# Reading a nanobody interface on LexA repressor

A glutamine sits in the loop just beyond a helix of the Bacillota LexA repressor, at the heart of a site that also takes in lysines, an isoleucine-bearing strand and a glutamate near the end of the chain. Here we compare mutants of a 122-residue nanobody (VHH) directed at that site. All structures and binding effects are computed, and none has been tested by experiment.

Target sequence, possibly a single domain of the protein: MIIPEKIYKLKLTSSEINVYQYLCSRADKNRECFPSQTTIARAVNMHRSTVNQAIKRLQDKQLLIITQRKRDNGGTSSNLYRIEVI

Starting nanobody: EVQLLESGGGEVQPGGSLRLSCAASGFDFDLRFMSWYRQAPGKQREWVSTIYLSGRTDYAESVKGRFTISRDNAKNTLYLQMSSLRAEDTAVYYCAKPSNGRWFNDGDISSWGQGTLVTVKP

The two are predicted to dock like this:
């Protein structure tokens, strides 16, 4: 399921498209989800470093809004992703 | 070259309305978040509103329910409809293009317009 033609103007790589599509598949009715990067990497069959780069590039292209979440003990939880559907 | 040109400012009575426009050029307007900021005399510039690629919008608490951000991608134009204006809304209003991949409230703005003055009379 490919996202509409406007997305092609952003010239996404195949890894960026795969990560974007995975995040869209996990998003709730508010277009939000919070899978770990390890979970994403396993799901899309990519190295974690490739997933990390894809996420950064998707954010640069304004397809993701990313919020870091904190646990009650002050540690870092997985990111919250809000996906921009175009 | 990115150009942002605001218009529509002026003087208005309390409770009145104004619509601001921002003509944009030099970039792919429909692929970018767009924001309004304002700066009152003697104060720091503050965020007002952002419109996202999906058409979702966010507003500063001080303007929720009174201001509406919108865009016309065919005309490369950003709008701010202001209603129920108050004296504290007096400011120079700026159209802003956020930087790539940055949070909309972070002040990481790549381009600014020249501004348009809104004065709400006492």
């Amino acid at each position: 399921m490919i996202i509409p033609e406007k997305i092609y103007k952003l010239k996404l790589t195949s890894s960026e498209i795969n990560v974007y599509q995975y995040l869209c598949s996990r998003a709730d009715k508010n277009r939000e989800c919070f899978p770990s990067q390890t979970t994403i990497a396993r799901a899309v069959n990519m190295h974690r470093s490739t997933v990390n780069q894809a996420i950064k590039r998707l954010q640069d292209k304004q397809l993701l809004i990313i919020t870091q979440r904190k646990r009650d003990n002050g540690g870092t939880s997985s990111n919250l992703y809000r996906i921009e559907v175009i | 070259e990115v150009q942002l040109l605001e218009s529509g400012g002026g003087e208005v009575q309390p409770g009145g309305s104004l619509r601001l426009s921002c003509a944009a050029s030099g970039f792919d307007f429909d692929l970018r978040f767009m924001s309004w900021y304002r700066q009152a005399p003697g104060k720091q510039r503050e965020w007002v509103s952002t419109i996202y690629l999906s058409g979702r919008t966010d507003y500063a608490e001080s303007v929720k329910g009174r201001f509406t951000i919108s865009r016309d991608n065919a005309k490369n134009t950003l709008y701010l409809q202001m209603s129920s204006l108050r004296a504290e809304d007096t400011a120079v209003y700026y159209c802003a293009k956020p930087s790539n991949g940055r949070w909309f409230n972070d002040g990481d703005i790549s381009s600014w317009g020249q501004g348009t003055l809104v004065t709400v009379k006492p």

Numbering runs sequentially along each chain and follows no antibody scheme. Target residues are always marked as such, and all others belong to the binder, whose binding loops are CDR1, CDR2 and CDR3. Each mutant is made from and compared with the parent, meaning the best design so far.

## The base of CDR3 and the edge of CDR1

Q: Pro98 in CDR3 only grazes target Gln62. Will Pro98 to Ala let the binder engage the target more strongly?

A: No, about as strongly, by prediction, so the parent stays. Ala98 makes a backbone hydrogen bond to target Gln62, and Arg56 gains a salt bridge with target Glu84. However, Gly101 loses its backbone pairing with target Gln59 and Trp103 leaves target Thr67, so the changes may cancel.

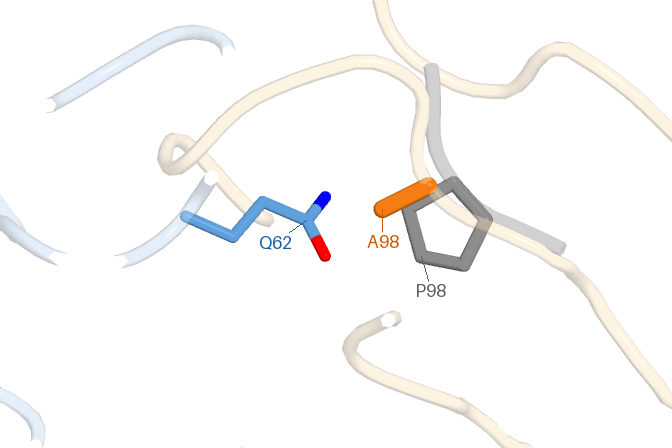
Pro98 to Ala beside target Gln62, with the old side chain gray, the new one orange and the target blue. Dashes in these pictures mark polar contacts in a single prediction; some don't hold up in repeat predictions, and the text doesn't count them.

Q: Asp30 in CDR1 rests against target Lys6. Give a verdict on Asp30 to Glu: tighter, looser, or the same binding?

A: Tighter, as modelled, and this mutant becomes the parent. Glu30 keeps that contact and adds a salt bridge with target Lys9, although Leu53 slips off target Ile86. The extra methylene probably brings the carboxylate within reach of the second lysine.

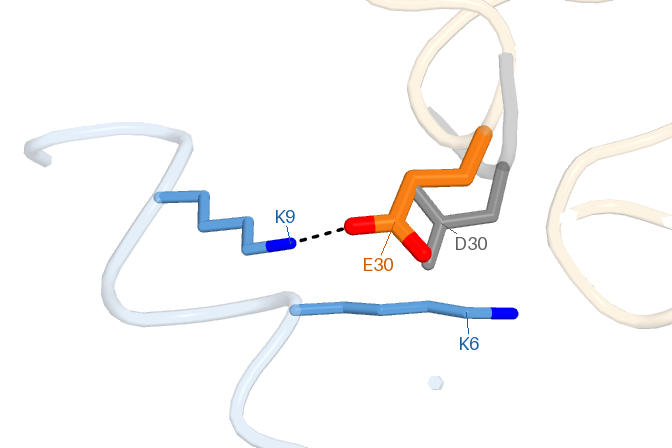
Asp30 to Glu, with target Lys6 and Lys9.

## CDR3 and CDR2 around the target's strands

Q: Gly101 in CDR3 forms backbone-to-backbone hydrogen bonds with target Gln59 and Ile66. Does Gly101 to Ile tend to improve or spoil binding?

A: It is predicted to spoil it. The mutant cannot be placed reliably on the target. Such a close approach of backbones probably leaves little room for a branched side chain.

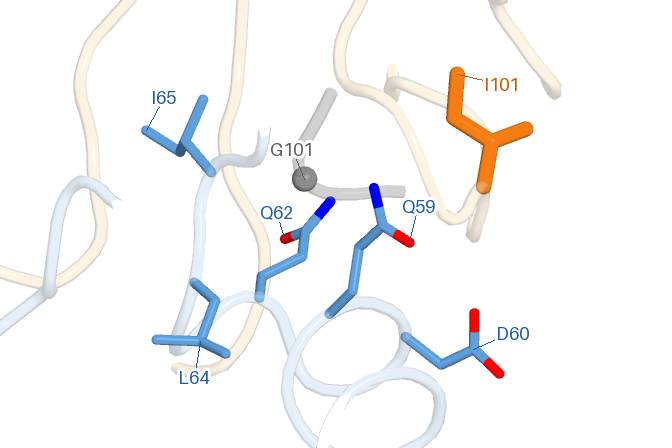
Gly101 to Ile laid onto the parent's pose, with target Gln59, Gln62, Leu64 and Ile65.

Q: Tyr52 in CDR2 lies against target Ile65, Arg82 and Glu84. Will Tyr52 to Ala make the binder hold on more strongly?

A: No, less strongly, in the prediction. No dependable binding arrangement emerges. A methyl group presumably cannot cover the surface that the aromatic ring spans.

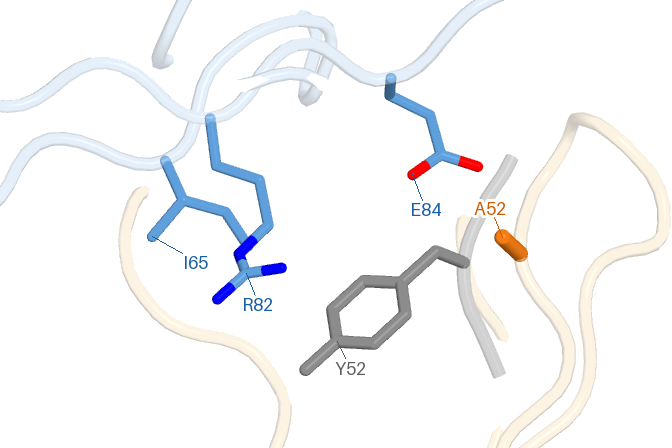
Tyr52 to Ala, with target Ile65, Arg82 and Glu84.

Q: Asn105 in CDR3 has no lasting contact with the target. What is your verdict on Asn105 to Pro: tighter, looser, or the same?

A: Tighter, by prediction, and the edit is carried forward. Pro105 makes no consistent contact either, but Leu53 again meets target Ile86. Proline restricts the backbone, so it may help hold CDR3 in a shape suited to binding.

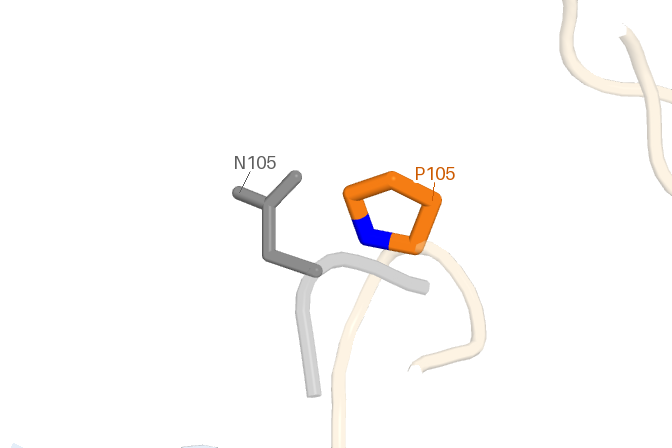
Asn105 to Pro, with the earlier binder laid onto the new pose and no target residue near enough to draw.

Q: In this parent, Pro98 makes a backbone hydrogen bond to target Gln62. Does Pro98 to Ala improve or spoil binding here?

A: It seems to do neither in the model, and Pro98 stays. Alanine keeps the bond, while Arg56 stops leaning on target Arg82. The bond uses the main chain, which is probably why either residue can supply it.

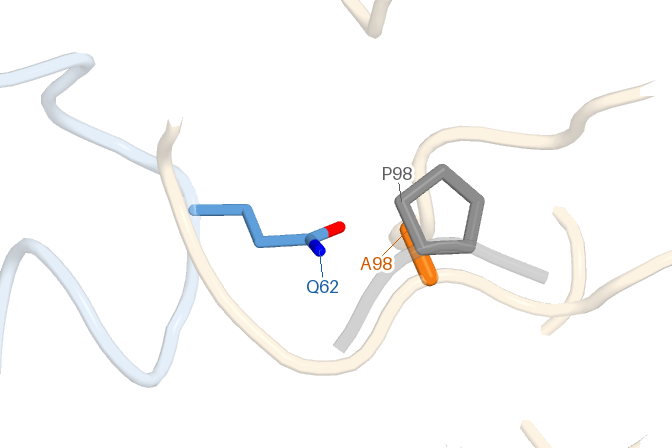
Pro98 to Ala, next to target Gln62.

Q: Tyr52 now contacts target Ile65 and Glu84. Is binding tighter, looser, or the same with Tyr52 to Phe?

A: Far looser, as computed. Phe52 touches the same residues, yet Leu31 loses contact with target Lys9 and Arg32 loses its hydrogen bond to target Gln62. The missing hydroxyl appears to matter, though the ring's own contacts do not explain why.

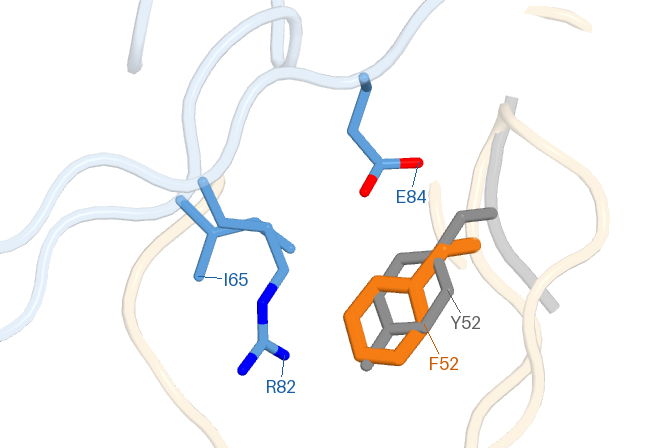
Tyr52 to Phe, with target Ile65, Arg82 and Glu84.

Q: Ser54 in CDR2 hydrogen-bonds to target Glu84 through both backbone and side chain. Will Ser54 to Tyr let the binder engage more strongly?

A: No, predicted binding is much weaker. The model cannot settle on a position for the binder. Tyrosine also has a hydroxyl, but carries it on a large ring, probably too far out to reproduce serine's compact grip.

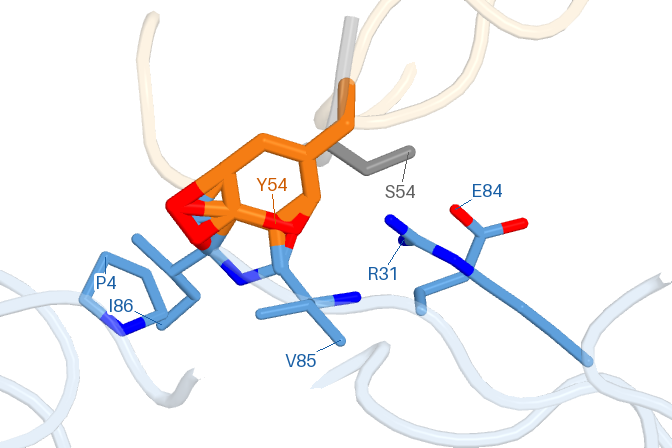
Ser54 to Tyr, with target Arg31, Glu84, Val85 and Ile86.

Q: Phe104 in CDR3 makes no persistent target contact. Would you expect Phe104 to His to improve or spoil binding?

A: It tends to spoil it in the prediction. His104 gains no steady partner, Leu31 parts from target Lys9, and Gly101 loses a backbone hydrogen bond to target Gln59. The effect looks indirect: a smaller, more polar ring may support the loop less well.

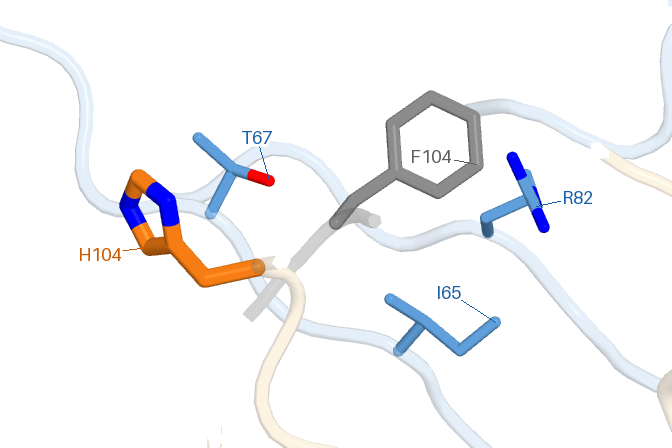
Phe104 to His, with target Ile65, Thr67 and Arg82.

Q: The backbone of Gly101 bonds to target Gln59 and Ile66. Give a verdict on Gly101 to Tyr: tighter, looser, or the same?

A: Much looser, by prediction. As with isoleucine, no trustworthy complex results. Both outcomes suggest that this position needs glycine's small size or its unusual backbone freedom.

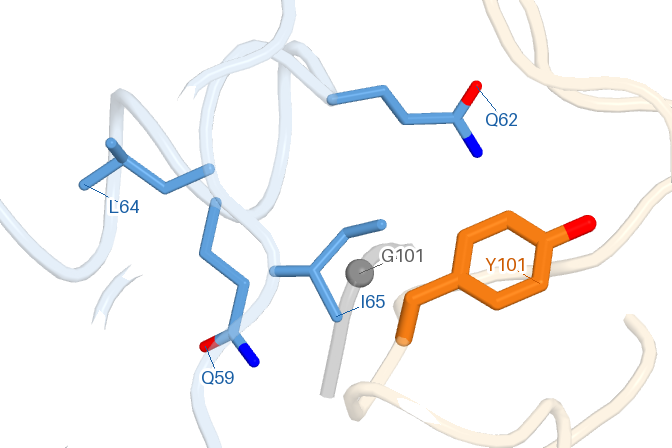
Gly101 to Tyr, with target Gln59, Gln62, Leu64 and Ile65.

## Around target Gln62 and its flanks

Q: Phe33 in CDR1 makes a backbone hydrogen bond to target Gln62 and touches target Gln62, Ile65 and Glu84. Will Phe33 to Val strengthen the binder's hold?

A: No, the modelled hold is weaker. Val33 keeps only the contacts with target Gln62. Tyr52 gains a hydrogen bond to target Arg82 and Arg56 meets target Arg31, but backbone bonds from Leu53 to target Glu84 and from Gly101 to target Gln59 are lost. Valine may be too small to keep the neighboring loops seated.

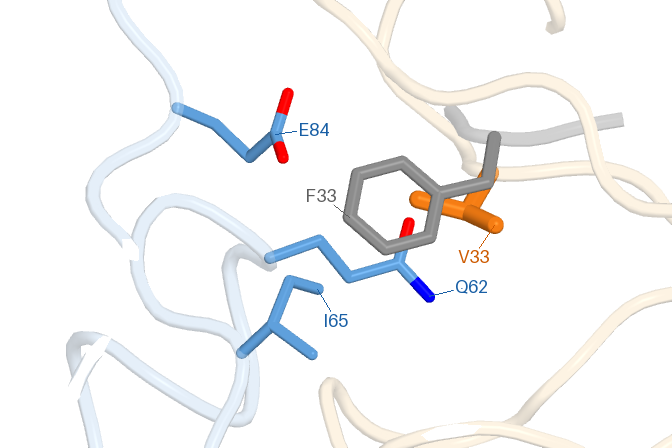
Phe33 to Val, with target Gln62, Ile65 and Glu84.

Q: Asn100 in CDR3 sits against target Gln59. Does Asn100 to Tyr tend to improve or spoil binding?

A: It is expected to spoil it. Tyr100 merely brushes target Gln59, Asp60 and Gln62. The ring probably fits this polar helix end less well than a short amide does.

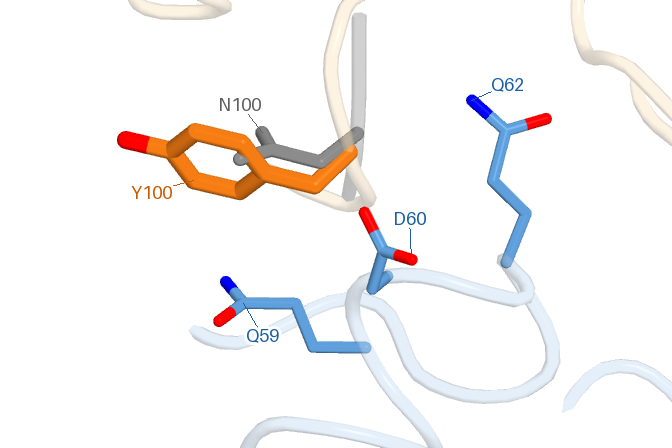
Asn100 to Tyr, with target Gln59, Asp60 and Gln62.

Q: Phe104 has no regular partner on the target. Tighter, looser, or the same with Phe104 to Tyr?

A: About the same, as predicted, so the parent keeps Phe104. Tyr104 likewise makes no stable contact. Set beside histidine, this suggests that a six-membered aromatic ring serves the loop with or without a hydroxyl.

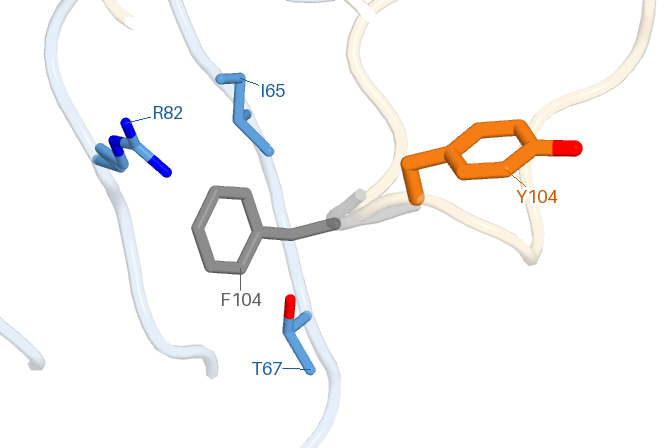
Phe104 to Tyr, with target Ile65, Thr67 and Arg82.

Q: Leu53 in CDR2 nestles against target Gln62 and Ile86, and its backbone bonds to target Glu84. Will Leu53 to Tyr let the binder engage more strongly?

A: No, far less strongly, according to the model. The binder's placement becomes uncertain. A long, rigid ring may not fit the space that leucine fills.

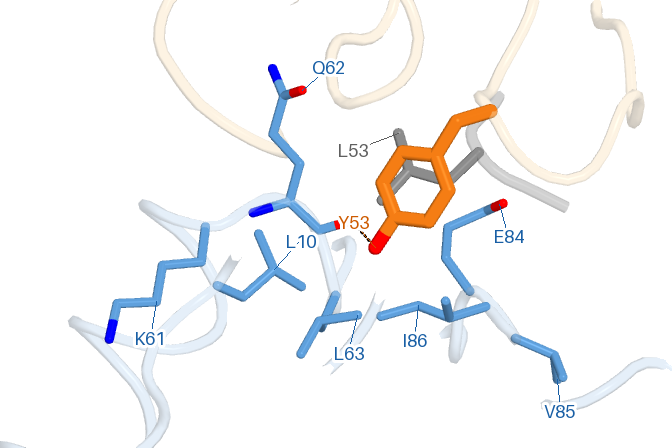
Leu53 to Tyr, with target Leu10, Gln62, Leu63, Glu84 and Ile86.

Q: Phe33 spans target Gln62, Ile65 and Glu84, with a backbone bond to the glutamine. Does Phe33 to Ile improve or spoil binding?

A: It is predicted to improve it, and Ile33 joins the parent. Like valine, it keeps only the contacts with target Gln62, but here the neighboring backbone bonds survive. Ser54 also settles against target Glu84, and Trp103 against target Leu80. Isoleucine may offer enough bulk to support the loops while letting them sit closer than phenylalanine does.

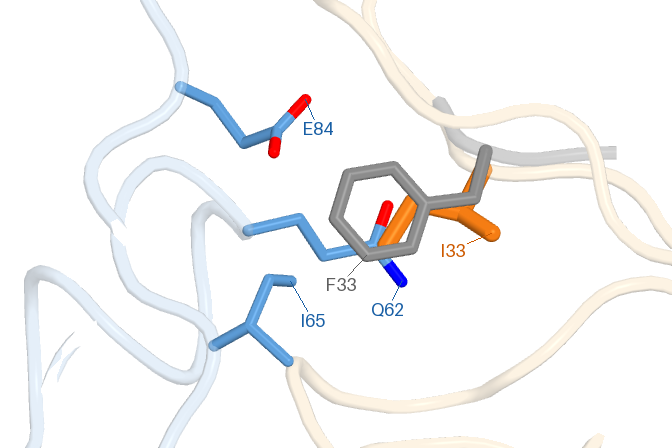
Phe33 to Ile, with target Gln62, Ile65 and Glu84.

Q: With Ile33 in place, the backbone of Pro98 still bonds to target Gln62. What is the verdict on Pro98 to Ala: tighter, looser, or the same?

A: Tighter, as computed, and this mutant becomes the parent. Ala98 keeps the bond, while Arg32 and Asn100 lose hydrogen bonds to target Gln62 and Tyr52 leaves target Arg82. These losses do not explain the gain. Since the edit makes little difference in earlier parents, its value may depend on Ile33.

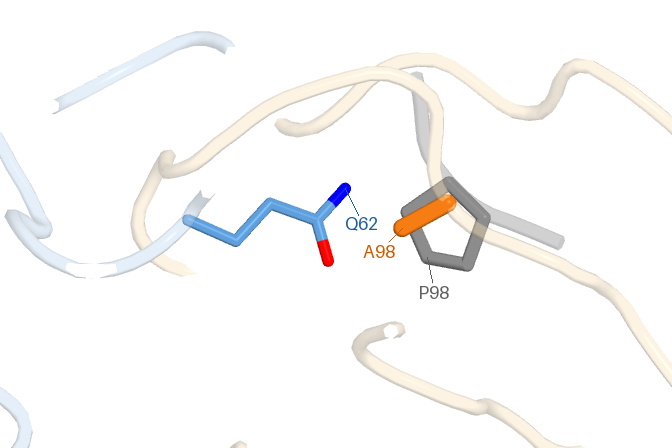
Pro98 to Ala, shown with target Gln62.

Q: Leu53 touches target Gln62 and Ile86 and keeps its backbone bond to target Glu84. Will Leu53 to Asn give stronger engagement?

A: No, much weaker, by prediction. The model finds no convincing way to seat the binder. Asparagine is near leucine in size but polar, so, taken with tyrosine, it suggests that both shape and hydrophobicity count here.

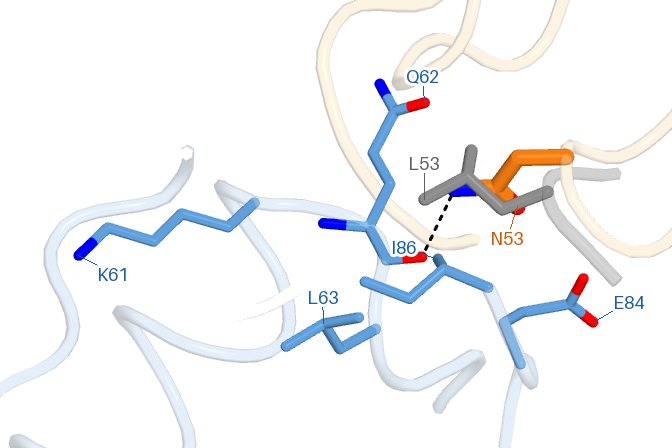
Leu53 to Asn, with target Gln62, Leu63, Glu84 and Ile86.

## The middle of CDR3

Q: Trp103 covers target Ile65, Ile66, Thr67, Leu80 and Arg82. Does Trp103 to Ser tend to improve or spoil binding?

A: It seems to do neither in the prediction, and the parent keeps Trp103. Ser103 only skims target Ile65 and Thr67. The contacts do not explain why so much packing is dispensable, though the backbone of Gly101 may suffice to anchor the loop.

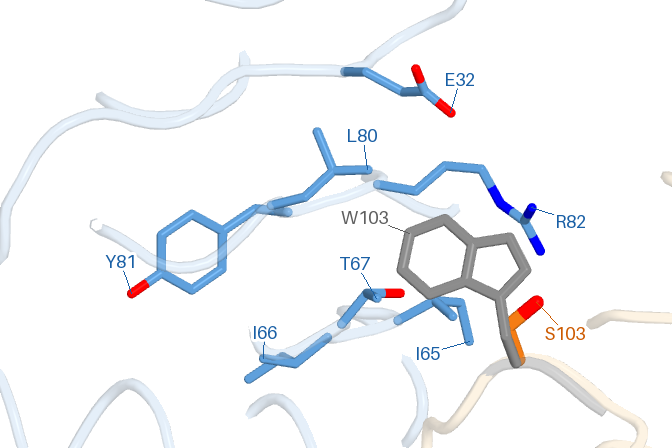
Trp103 to Ser, with target Ile65, Ile66, Thr67, Leu80 and Arg82.

Q: Asn100 rests on target Gln59. Give a verdict on Asn100 to Leu: tighter, looser, or the same?

A: Looser, as modelled, so Asn100 stays. Leu100 lies against target Asp60 instead. A hydrocarbon is probably a poor neighbor for that carboxylate, and, like tyrosine, it points to a preference for a small polar residue.

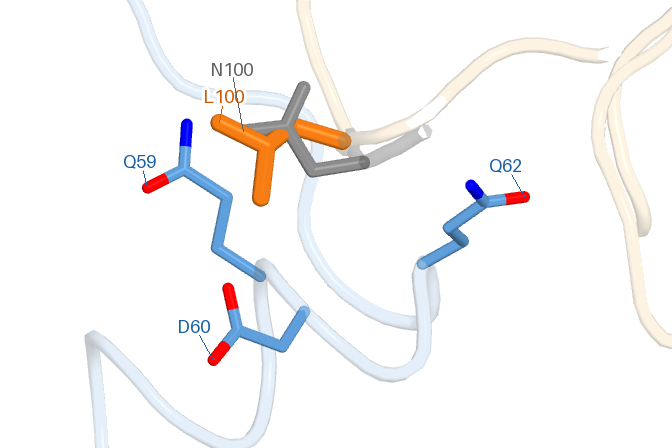
Asn100 to Leu, with target Gln59, Asp60 and Gln62.

## The whole interface

The best design of the series combines Asp30 to Glu, Phe33 to Ile, Pro98 to Ala and Asn105 to Pro. Its predicted binding ranks far above that of the starting nanobody, and its interface is modelled with confidence.

Its sequence: EVQLLESGGGEVQPGGSLRLSCAASGFDFELRIMSWYRQAPGKQREWVSTIYLSGRTDYAESVKGRFTISRDNAKNTLYLQMSSLRAEDTAVYYCAKASNGRWFPDGDISSWGQGTLVTVKP

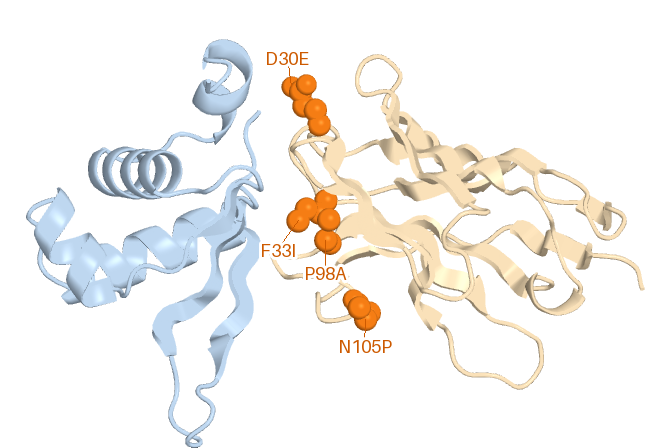
The final complex, with the target pale blue, the binder pale orange and the side chains that differ from the start as orange spheres.

The predictions favor a binder that surrounds target Gln62 and holds target Glu84, largely through backbone hydrogen bonds. In CDR2 they favor tyrosine at 52, a medium-sized aliphatic leucine at 53 and a small hydrogen-bonding serine at 54. In CDR3 they favor a short polar residue at 100 and glycine at 101, whose backbone pairs with target Gln59 and Ile66. In CDR1, glutamate at 30 reaches target Lys9, and isoleucine at 33 outranks both phenylalanine and valine.

Loop support also appears to count. The models prefer proline at 105, phenylalanine or tyrosine over histidine at 104, and alanine at 98 in the parent carrying Ile33. Position 103 accepts serine despite tryptophan's broad footprint.

The predictions argue most strongly against bulky side chains at 54 and 101, an aromatic or polar replacement at 53, and giving up Tyr52, even for phenylalanine.